Substitutions in a minibinder against an archaeal DUF3800 protein

The target was an archaeal DUF3800 domain-containing protein, possibly represented here by a single domain. The site was largely helical, with adjoining strands and loops, and combined hydrophobic and aromatic side chains with polar and charged ones. All structures and outcomes were computed, and none was measured experimentally.

Target sequence: MLKYLYIDESGDLGFSRGSSEVLVISALLVNDQKRLDRIIKNLRRHKHKSDLEGATELKANRSSPALRKSVIGKLNEIEDAQAFHIILVKERLRNEDLKDHKDKLYNYMRGILAYGIVIDNHDLEVRIDKSKGKQFLLDDFNRYFENHIRENSSIGRLSIYHSSSESFSGIQFADFLAWSVFQKYNWYNCEYTNLFNFENSYNIFPSREEDKTKWC

Starting binder, 67 residues: SLESQMATASDHLPFATFFEGEGRRFILEATRRLADRLARDAVAAGQDTAEIRDHVAYIRRGVRELE

In silico complex, binder last:
């Protein structure tokens, strides 16, 4: 059986004043990619039609609170939906030299995320948002990601694509997940993550014991 | 491929040096598991060459030194 994994991030890898405090990478796992397409189509045609007129894709940061809640509400209706999140807490990094290796840091964080995903006896299609700072070392990324996800999973055929969010609804949903988690860990705003009713796994990296009670 | 696994493990080892505590422990354990898988996969493929054995030994030594 084929499963679908969609990956996007929120925040940046800046370490200067004005940069985000965290980087969030979120992955959405579903059994039925076509259902995601139907949800987006419905949102565009009905309640949110005027908000989405002319938009080529849904983006959480450019959406009204009502649209954000509708997207999360539709995800809550998908019984097999699972989400996986890694939250890099930048102040916990030791070495200034790592800050100059942003391409490797992205790949390592995605690999660590993949290490925590367990999928048994399935084929897997992975689609990762190809926008913003992701265009070099793609072979290194695919190599690193595959080696990590296969460590704890029994995956038959694995296909990894770097895709446009305009072309794949799953990446747009992953954008809303990453954005919502970013609101919690960067701004202490749990309004949207409190609405999640599907299974979520959170990896706060590097971890600390205080993390169990630190954020709302 | 075995070459892919070797390259991944090589990149992964110095990455651990940028973390302390739980972050370093996590990365070193992942690196150890990659090396163990490389060793197993090389035997399974009939490609357990001296080059691969030396690489695995190098990675395992690096993990021990950074612990």
């Amino acid at each position: 059986m084929l499963k679908y994994l969609y990956i996007d991030e929120s925040g940046d890898l800046g370490f200067s004043r004005g940069s985000s405090e965290v980087l969030v990478i979120s992955a959405l796992l579903v059994n039925d990619q076509k259902r995601l397409d139907r949800i987006i189509k419905n949102l565009r045609r009905h309640k949110h039609k005027s908000d989405l007129e002319g938009a080529t894709e849904l983006k959480a940061n450019r959406s009204s609170p009502a649209l954000r809640k509708s997207v999360i509400g539709k995800l809550n209706e998908i019984e097999d939906a699972q989400a996986f999140h890694i939250i890099l807490v930048k102040e916990r990094l030791r070495n200034e030299d790592l800050k100059d290796h942003k391409d490797k840091l992205y790949n390592y964080m995605r690999g660590i995320l993949a290490y925590g995903i367990v999928i048994d006896n399935h084929d897997l299609e992975v689609r990762i948002d190809k926008s913003k700072g992701k265009q070099f070392l793609l072979d290194d990324f695919n190599r690193y990601f595959e080696n990590h996800i296969r460590e704890n999973s029994s995956i038959g055929r694995l296909s990894i694509y770097h895709s446009s969010s305009e072309s794949f609804s799953g990446i747009q949903f992953a954008d809303f997940l990453a954005w919502s988690v970013f609101q919690k860990y960067n701004w202490y705003n749990c309004e949207y993550t409190n609405l999640f009713n599907f299974e979520n796994s959170y990896n706060i990296f590097p971890s600390r014991e205080e993390d169990k009670t630190k954020w709302c | 491929s075995l070459e892919s696994q070797m390259a991944t493990a090589s990149d992964h080892l110095p990455f651990a040096t940028f973390f302390e505590g739980e972050g370093r422990r996590f990365i070193l354990e992942a690196t150890r598991r990659l090396a163990d898988r490389l060793a197993r996969d090389a035997v399974a493929a009939g490609q357990d060459t001296a080059e691969i054995r030396d690489h695995v030994a190098y990675i395992r030594r690096g993990v021990r030194e950074l612990e």

The binder met the site with its first two helices and the loop between them. Each trial was compared with the best design so far, termed the reference. Substituted residues are always the binder's.

Trial 1 changed Phe15 to Asn in the first helix, where the ring had packed against target Leu98, Leu105 and Tyr108. Predicted binding was reduced. No reliable binding arrangement emerged, perhaps because a small amide could not replace this hydrophobic contact in the starting design.

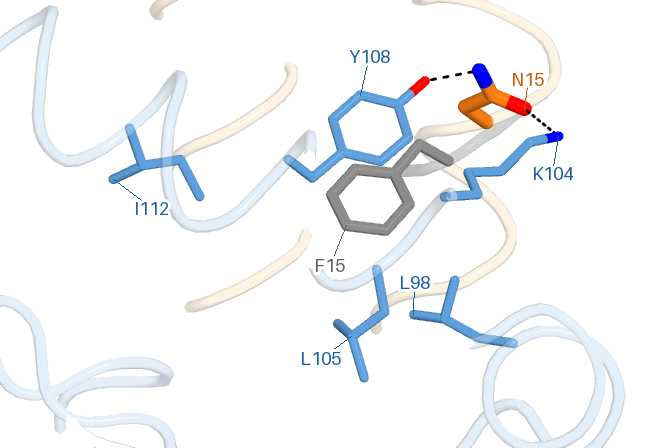
Phe15 to Asn near target Leu98, Leu105 and Tyr108, with the old side chain gray, the new one orange and target residues blue. In every panel, a dashed line is a polar contact in that particular model; some don't hold up in repeat predictions, and the text doesn't count them.

Trial 2 changed Ala30 to Val, at a second-helix position resting against target Tyr115. Predicted affinity was much higher, and this design became the reference. Valine kept that contact, and binder Arg37 gained a salt bridge to target Glu151. The larger branched side chain probably filled the space beside the tyrosine more completely.

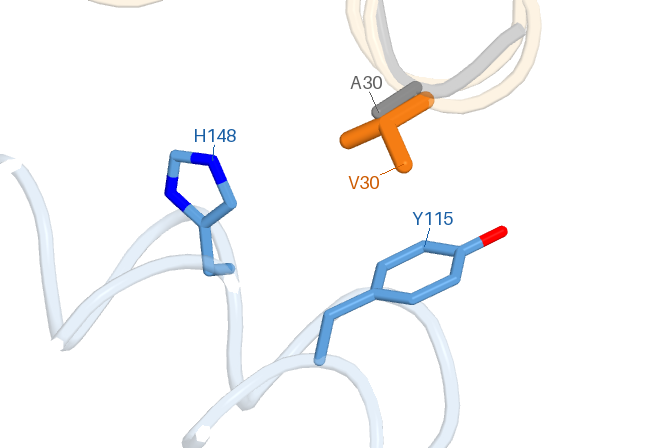
Ala30 to Val beside target Tyr115 and His148.

Trial 3 combined His12 to Ser with Phe15 to Asn. In the first helix, His12 had packed on target Tyr144 and hydrogen-bonded to His148, while Phe15 lay against target Tyr108, Met109 and Ile112. The pair reduced predicted binding. Ser12 only grazed Tyr144, and Asn15 touched Tyr108 and hydrogen-bonded to Tyr144, which may not have compensated for the lost packing.

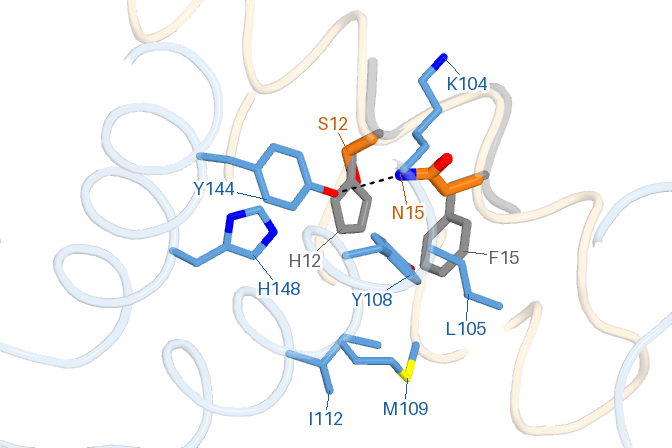
His12 to Ser and Phe15 to Asn near target Tyr108, Met109, Ile112, Tyr144 and His148.

Trial 4 paired Pro14 to Phe with Phe15 to Asn. Pro14 had made no consistent target contact, whereas Phe15 packed on target Tyr108, Met109 and Ile112. Predicted affinity was much lower, and the complex could not be modelled with confidence. The new ring apparently did not stand in for the old one in this setting.

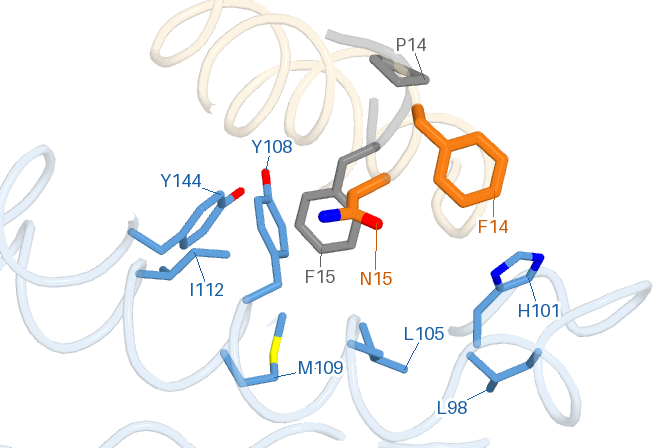
Pro14 to Phe and Phe15 to Asn near target His101, Tyr108, Met109 and Ile112.

Trial 5 changed Ser4 to Asp near the start of the first helix, where serine touched target Arg143 and hydrogen-bonded to Asn147. Predicted binding was reduced. Aspartate still touched Arg143 but formed no salt bridge, and the bonds to Asn147 disappeared, as did that between binder Thr8 and Arg143. A small hydroxyl seemed to suit this polar network better than a carboxylate.

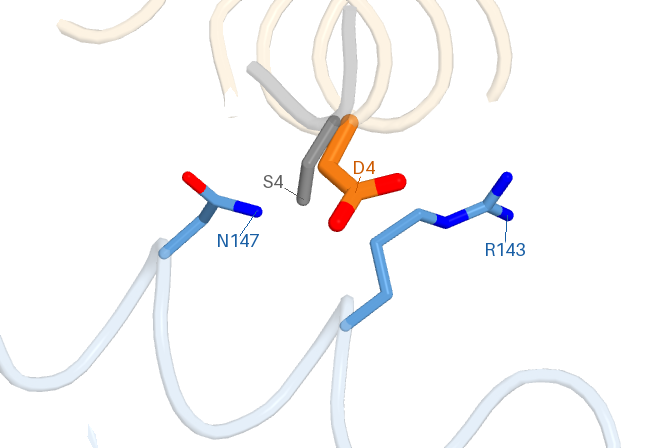
Ser4 to Asp beside target Arg143 and Asn147.

Trial 6 introduced His12 to Pro and Asp36 to Ser. His12 had contacted target Tyr144 and His148, while Asp36, in the second helix, had no lasting contact. Predicted binding was greatly reduced, with no dependable placement of the binder. Proline lacks a backbone hydrogen-bond donor and may have distorted the first helix, although neither substitution was tested alone.

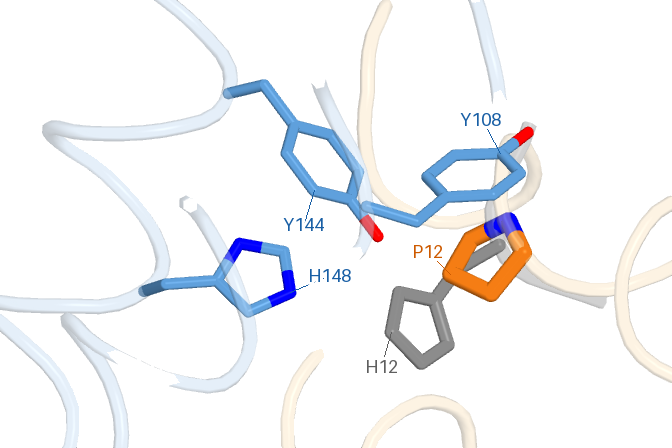
His12 to Pro near target Tyr108, Tyr144 and His148.

Trial 7 combined His12 to Ser with Pro14 to Phe, replacing the histidine against target Tyr144 and His148 and the proline that had no regular partner. Predicted binding was improved, and both substitutions joined Val30 in the reference. Ser12 hydrogen-bonded to target Tyr108, Phe14 packed on target His101, and binder Asp11 gained a salt bridge to target Lys104. The new contacts or a more regular helix without proline could have been responsible, and credit could not be divided between the substitutions.

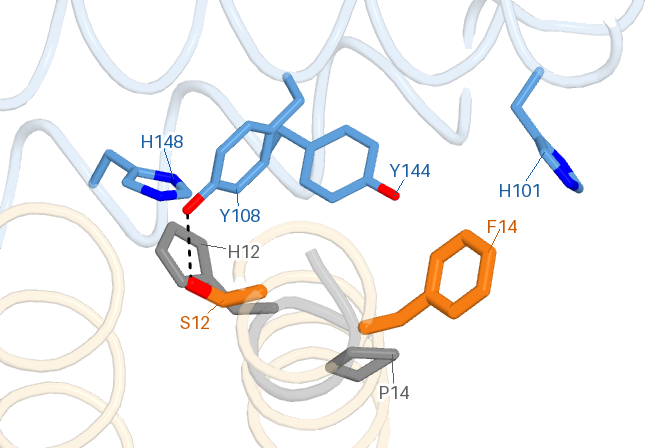
His12 to Ser and Pro14 to Phe near target His101, Tyr108, Tyr144 and His148.

Trial 8 changed Asp11 to Met. This first-helix aspartate had formed salt bridges with target Lys104 and Arg143 and a hydrogen bond to Tyr144, though it lay near the like-charged Asp140. Predicted affinity was lower. Methionine merely packed on Lys104 and Tyr144, suggesting that the charge pairing was worth more than relief from that repulsion.

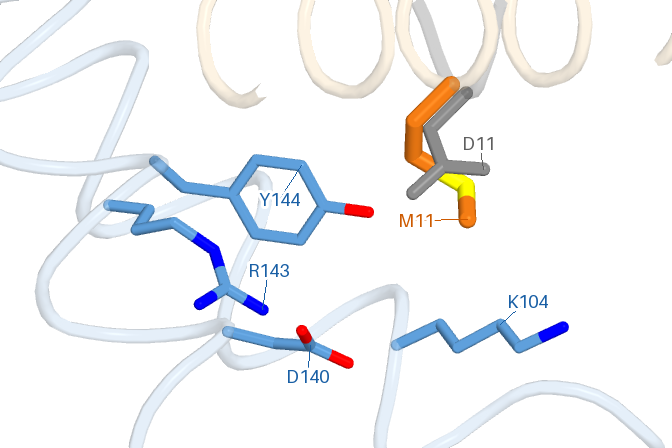
Asp11 to Met among target Lys104, Asp140, Arg143 and Tyr144.

Trial 9 changed Phe18 to Trp at the end of the first helix, where the ring lay against target Asn95, Asp97 and Leu98. The result was a large reduction in predicted binding. Tryptophan packed on Leu98 and His101 instead, and the distant binder Arg33 lost its salt bridge and hydrogen bond to target Glu151. The bulkier ring may have shifted the whole binder.

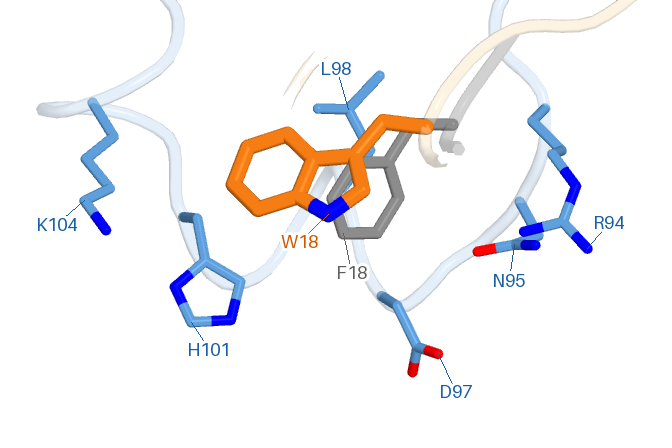
Phe18 to Trp near target Asn95, Asp97, Leu98 and His101.

Trial 10 combined Asp11 to Glu with Arg33 to Pro. Asp11 had paired with target Lys104 and Arg143, while Arg33, in the second helix, hydrogen-bonded to target Tyr115 and Asn152 and formed a salt bridge with Glu151. Predicted binding was reduced. Glu11 preserved the salt bridges, but Pro33 only packed on Glu151. Loss of the arginine's bonds, or helix strain from proline, was the likelier cause, though neither change was isolated.

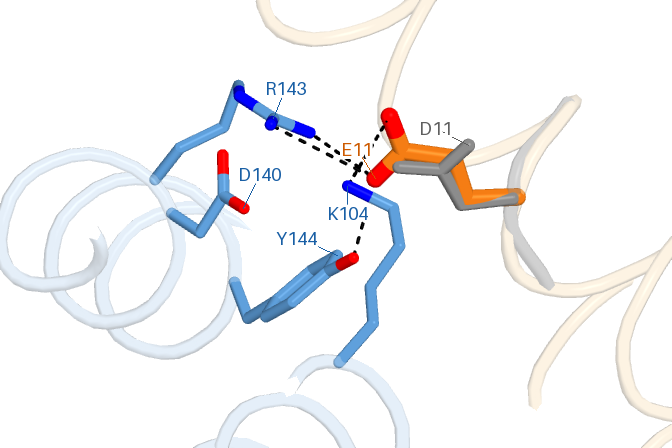
Asp11 to Glu among target Lys104, Asp140, Arg143 and Tyr144.

Trial 11 changed Phe18 to Leu, again replacing the ring against target Asn95, Asp97 and Leu98. Predicted affinity was lower. Leucine retained the Leu98 contact and made a backbone hydrogen bond to Asn95, but no longer packed on Asn95 or Asp97. Together with the tryptophan result, this suggested a preference for the size and flat shape of phenylalanine.

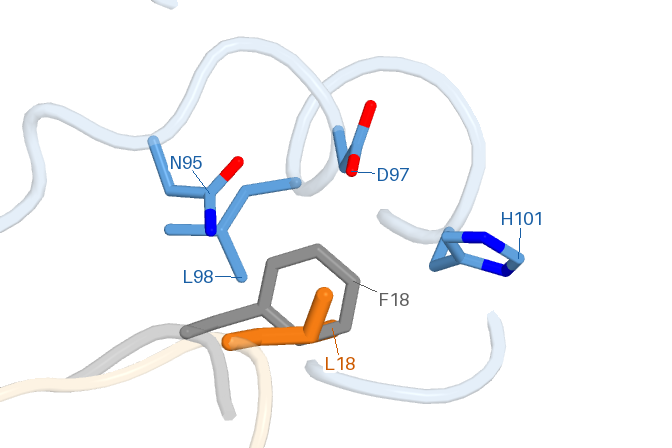
Phe18 to Leu near target Asn95, Asp97, Leu98 and His101.

Trial 12 changed Phe15 to Asn in the reference carrying Ser12, Phe14 and Val30, where the ring touched target Leu98, Lys104, Leu105 and Tyr108. Predicted binding was improved, and Asn15 was carried forward. Asparagine packed only on Tyr108. Binder Asp11 lost its salt bridge to Lys104 but moved away from target Asp140 and hydrogen-bonded to Tyr108, while binder Thr8 regained its bond to target Arg143. Earlier trials containing Asn15 had lacked Ser12, Phe14 or both, so the two together may have let the helix settle favorably around a smaller residue.

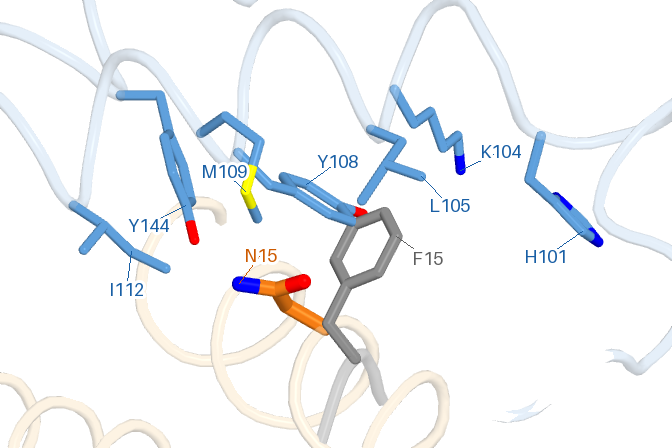
Phe15 to Asn near target Lys104, Leu105 and Tyr108.

Trial 13 changed Phe14 to Val, replacing a ring that packed on target His101 and Tyr108. Predicted binding was essentially unchanged, and the reference kept Phe14. Valine scarcely reached Tyr108, implying that the aromatic contacts contributed little at this stage and that the earlier substitution may have mattered more for removing proline.

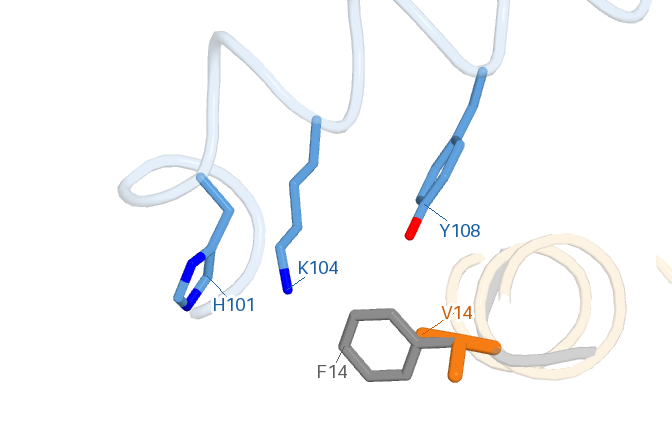
Phe14 to Val near target His101 and Tyr108.

Trial 14 changed Ser12 to Thr, where serine now only brushed target Tyr144 and His148. Predicted affinity was lower. Threonine hydrogen-bonded to Tyr144, but binder Thr8 lost its bond to target Arg143 and binder Asp11 lost contact with target Tyr108. The added methyl group may have nudged the helix away from these partners.

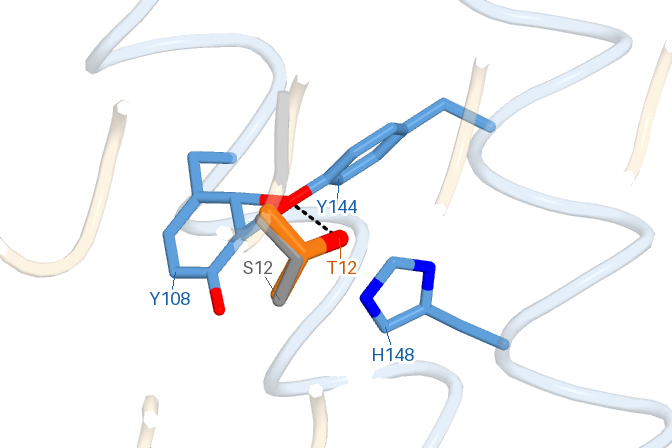
Ser12 to Thr near target Tyr108, Tyr144 and His148.

Trial 15 combined Arg33 to Ser with Arg37 to Lys in the second helix. Both arginines had formed salt bridges with target Glu151; Arg33 also hydrogen-bonded to target Tyr115 and Asn152, and Arg37 to the backbone of target Asn147. Predicted binding was greatly reduced, and the binder's position became uncertain. Serine lacks arginine's reach and charge, and lysine its branched array of donors, so the pair probably dismantled this network.

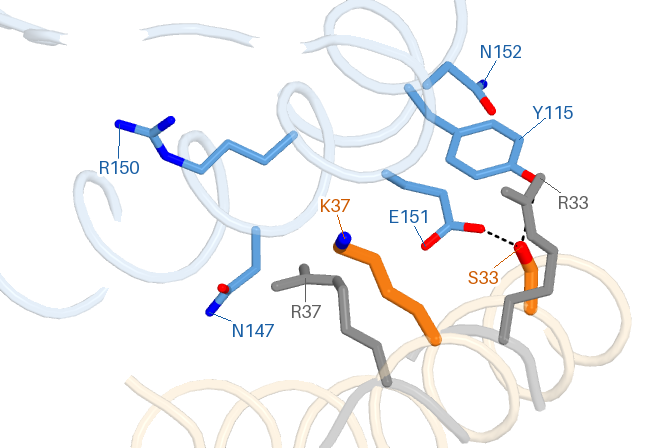
Arg33 to Ser and Arg37 to Lys near target Tyr115, Asn147, Glu151 and Asn152.

The best design was that of trial 12, carrying His12 to Ser, Pro14 to Phe, Phe15 to Asn and Ala30 to Val. Its interface was modelled with confidence, and its predicted affinity was much higher than that of the starting binder.

Final sequence: SLESQMATASDSLFNATFFEGEGRRFILEVTRRLADRLARDAVAAGQDTAEIRDHVAYIRRGVRELE

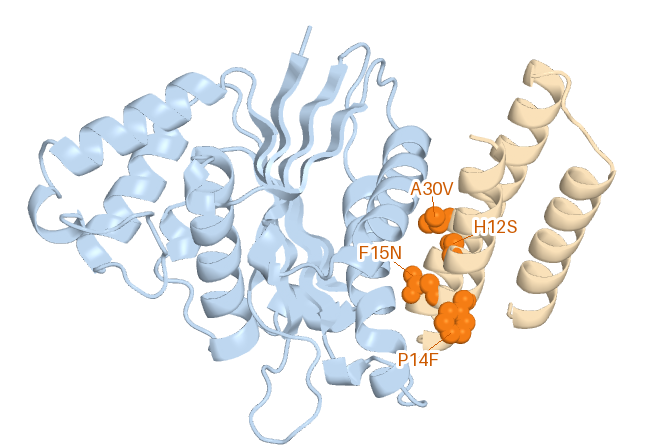
The final complex, with the target pale blue, the binder pale orange and side chains that differ from the start shown as orange spheres.

Overall, the predictions favored hydrophobic packing flanked by precise polar contacts. Binder Phe18 suited target Leu98 and its surroundings, and Val30 suited target Tyr115. Binder Phe19, Phe26 and Ile27, which were never varied, covered the patch around target Met109, Ile112 and Phe205. On the polar side, the predictions favored Ser4 and Thr8 facing target Arg143 and Asn147, an acidic residue at position 11 for Arg143, and arginines at 33 and 37 for target Glu151.

Serine was preferred to threonine at position 12, position 14 accepted Phe or Val, and Asn15 was favored only in the design that already had both Ser12 and Phe14. The predictions argued against Asp at 4, Met at 11, Trp or Leu at 18 and replacing both arginines, and, less certainly, against proline within either contacting helix.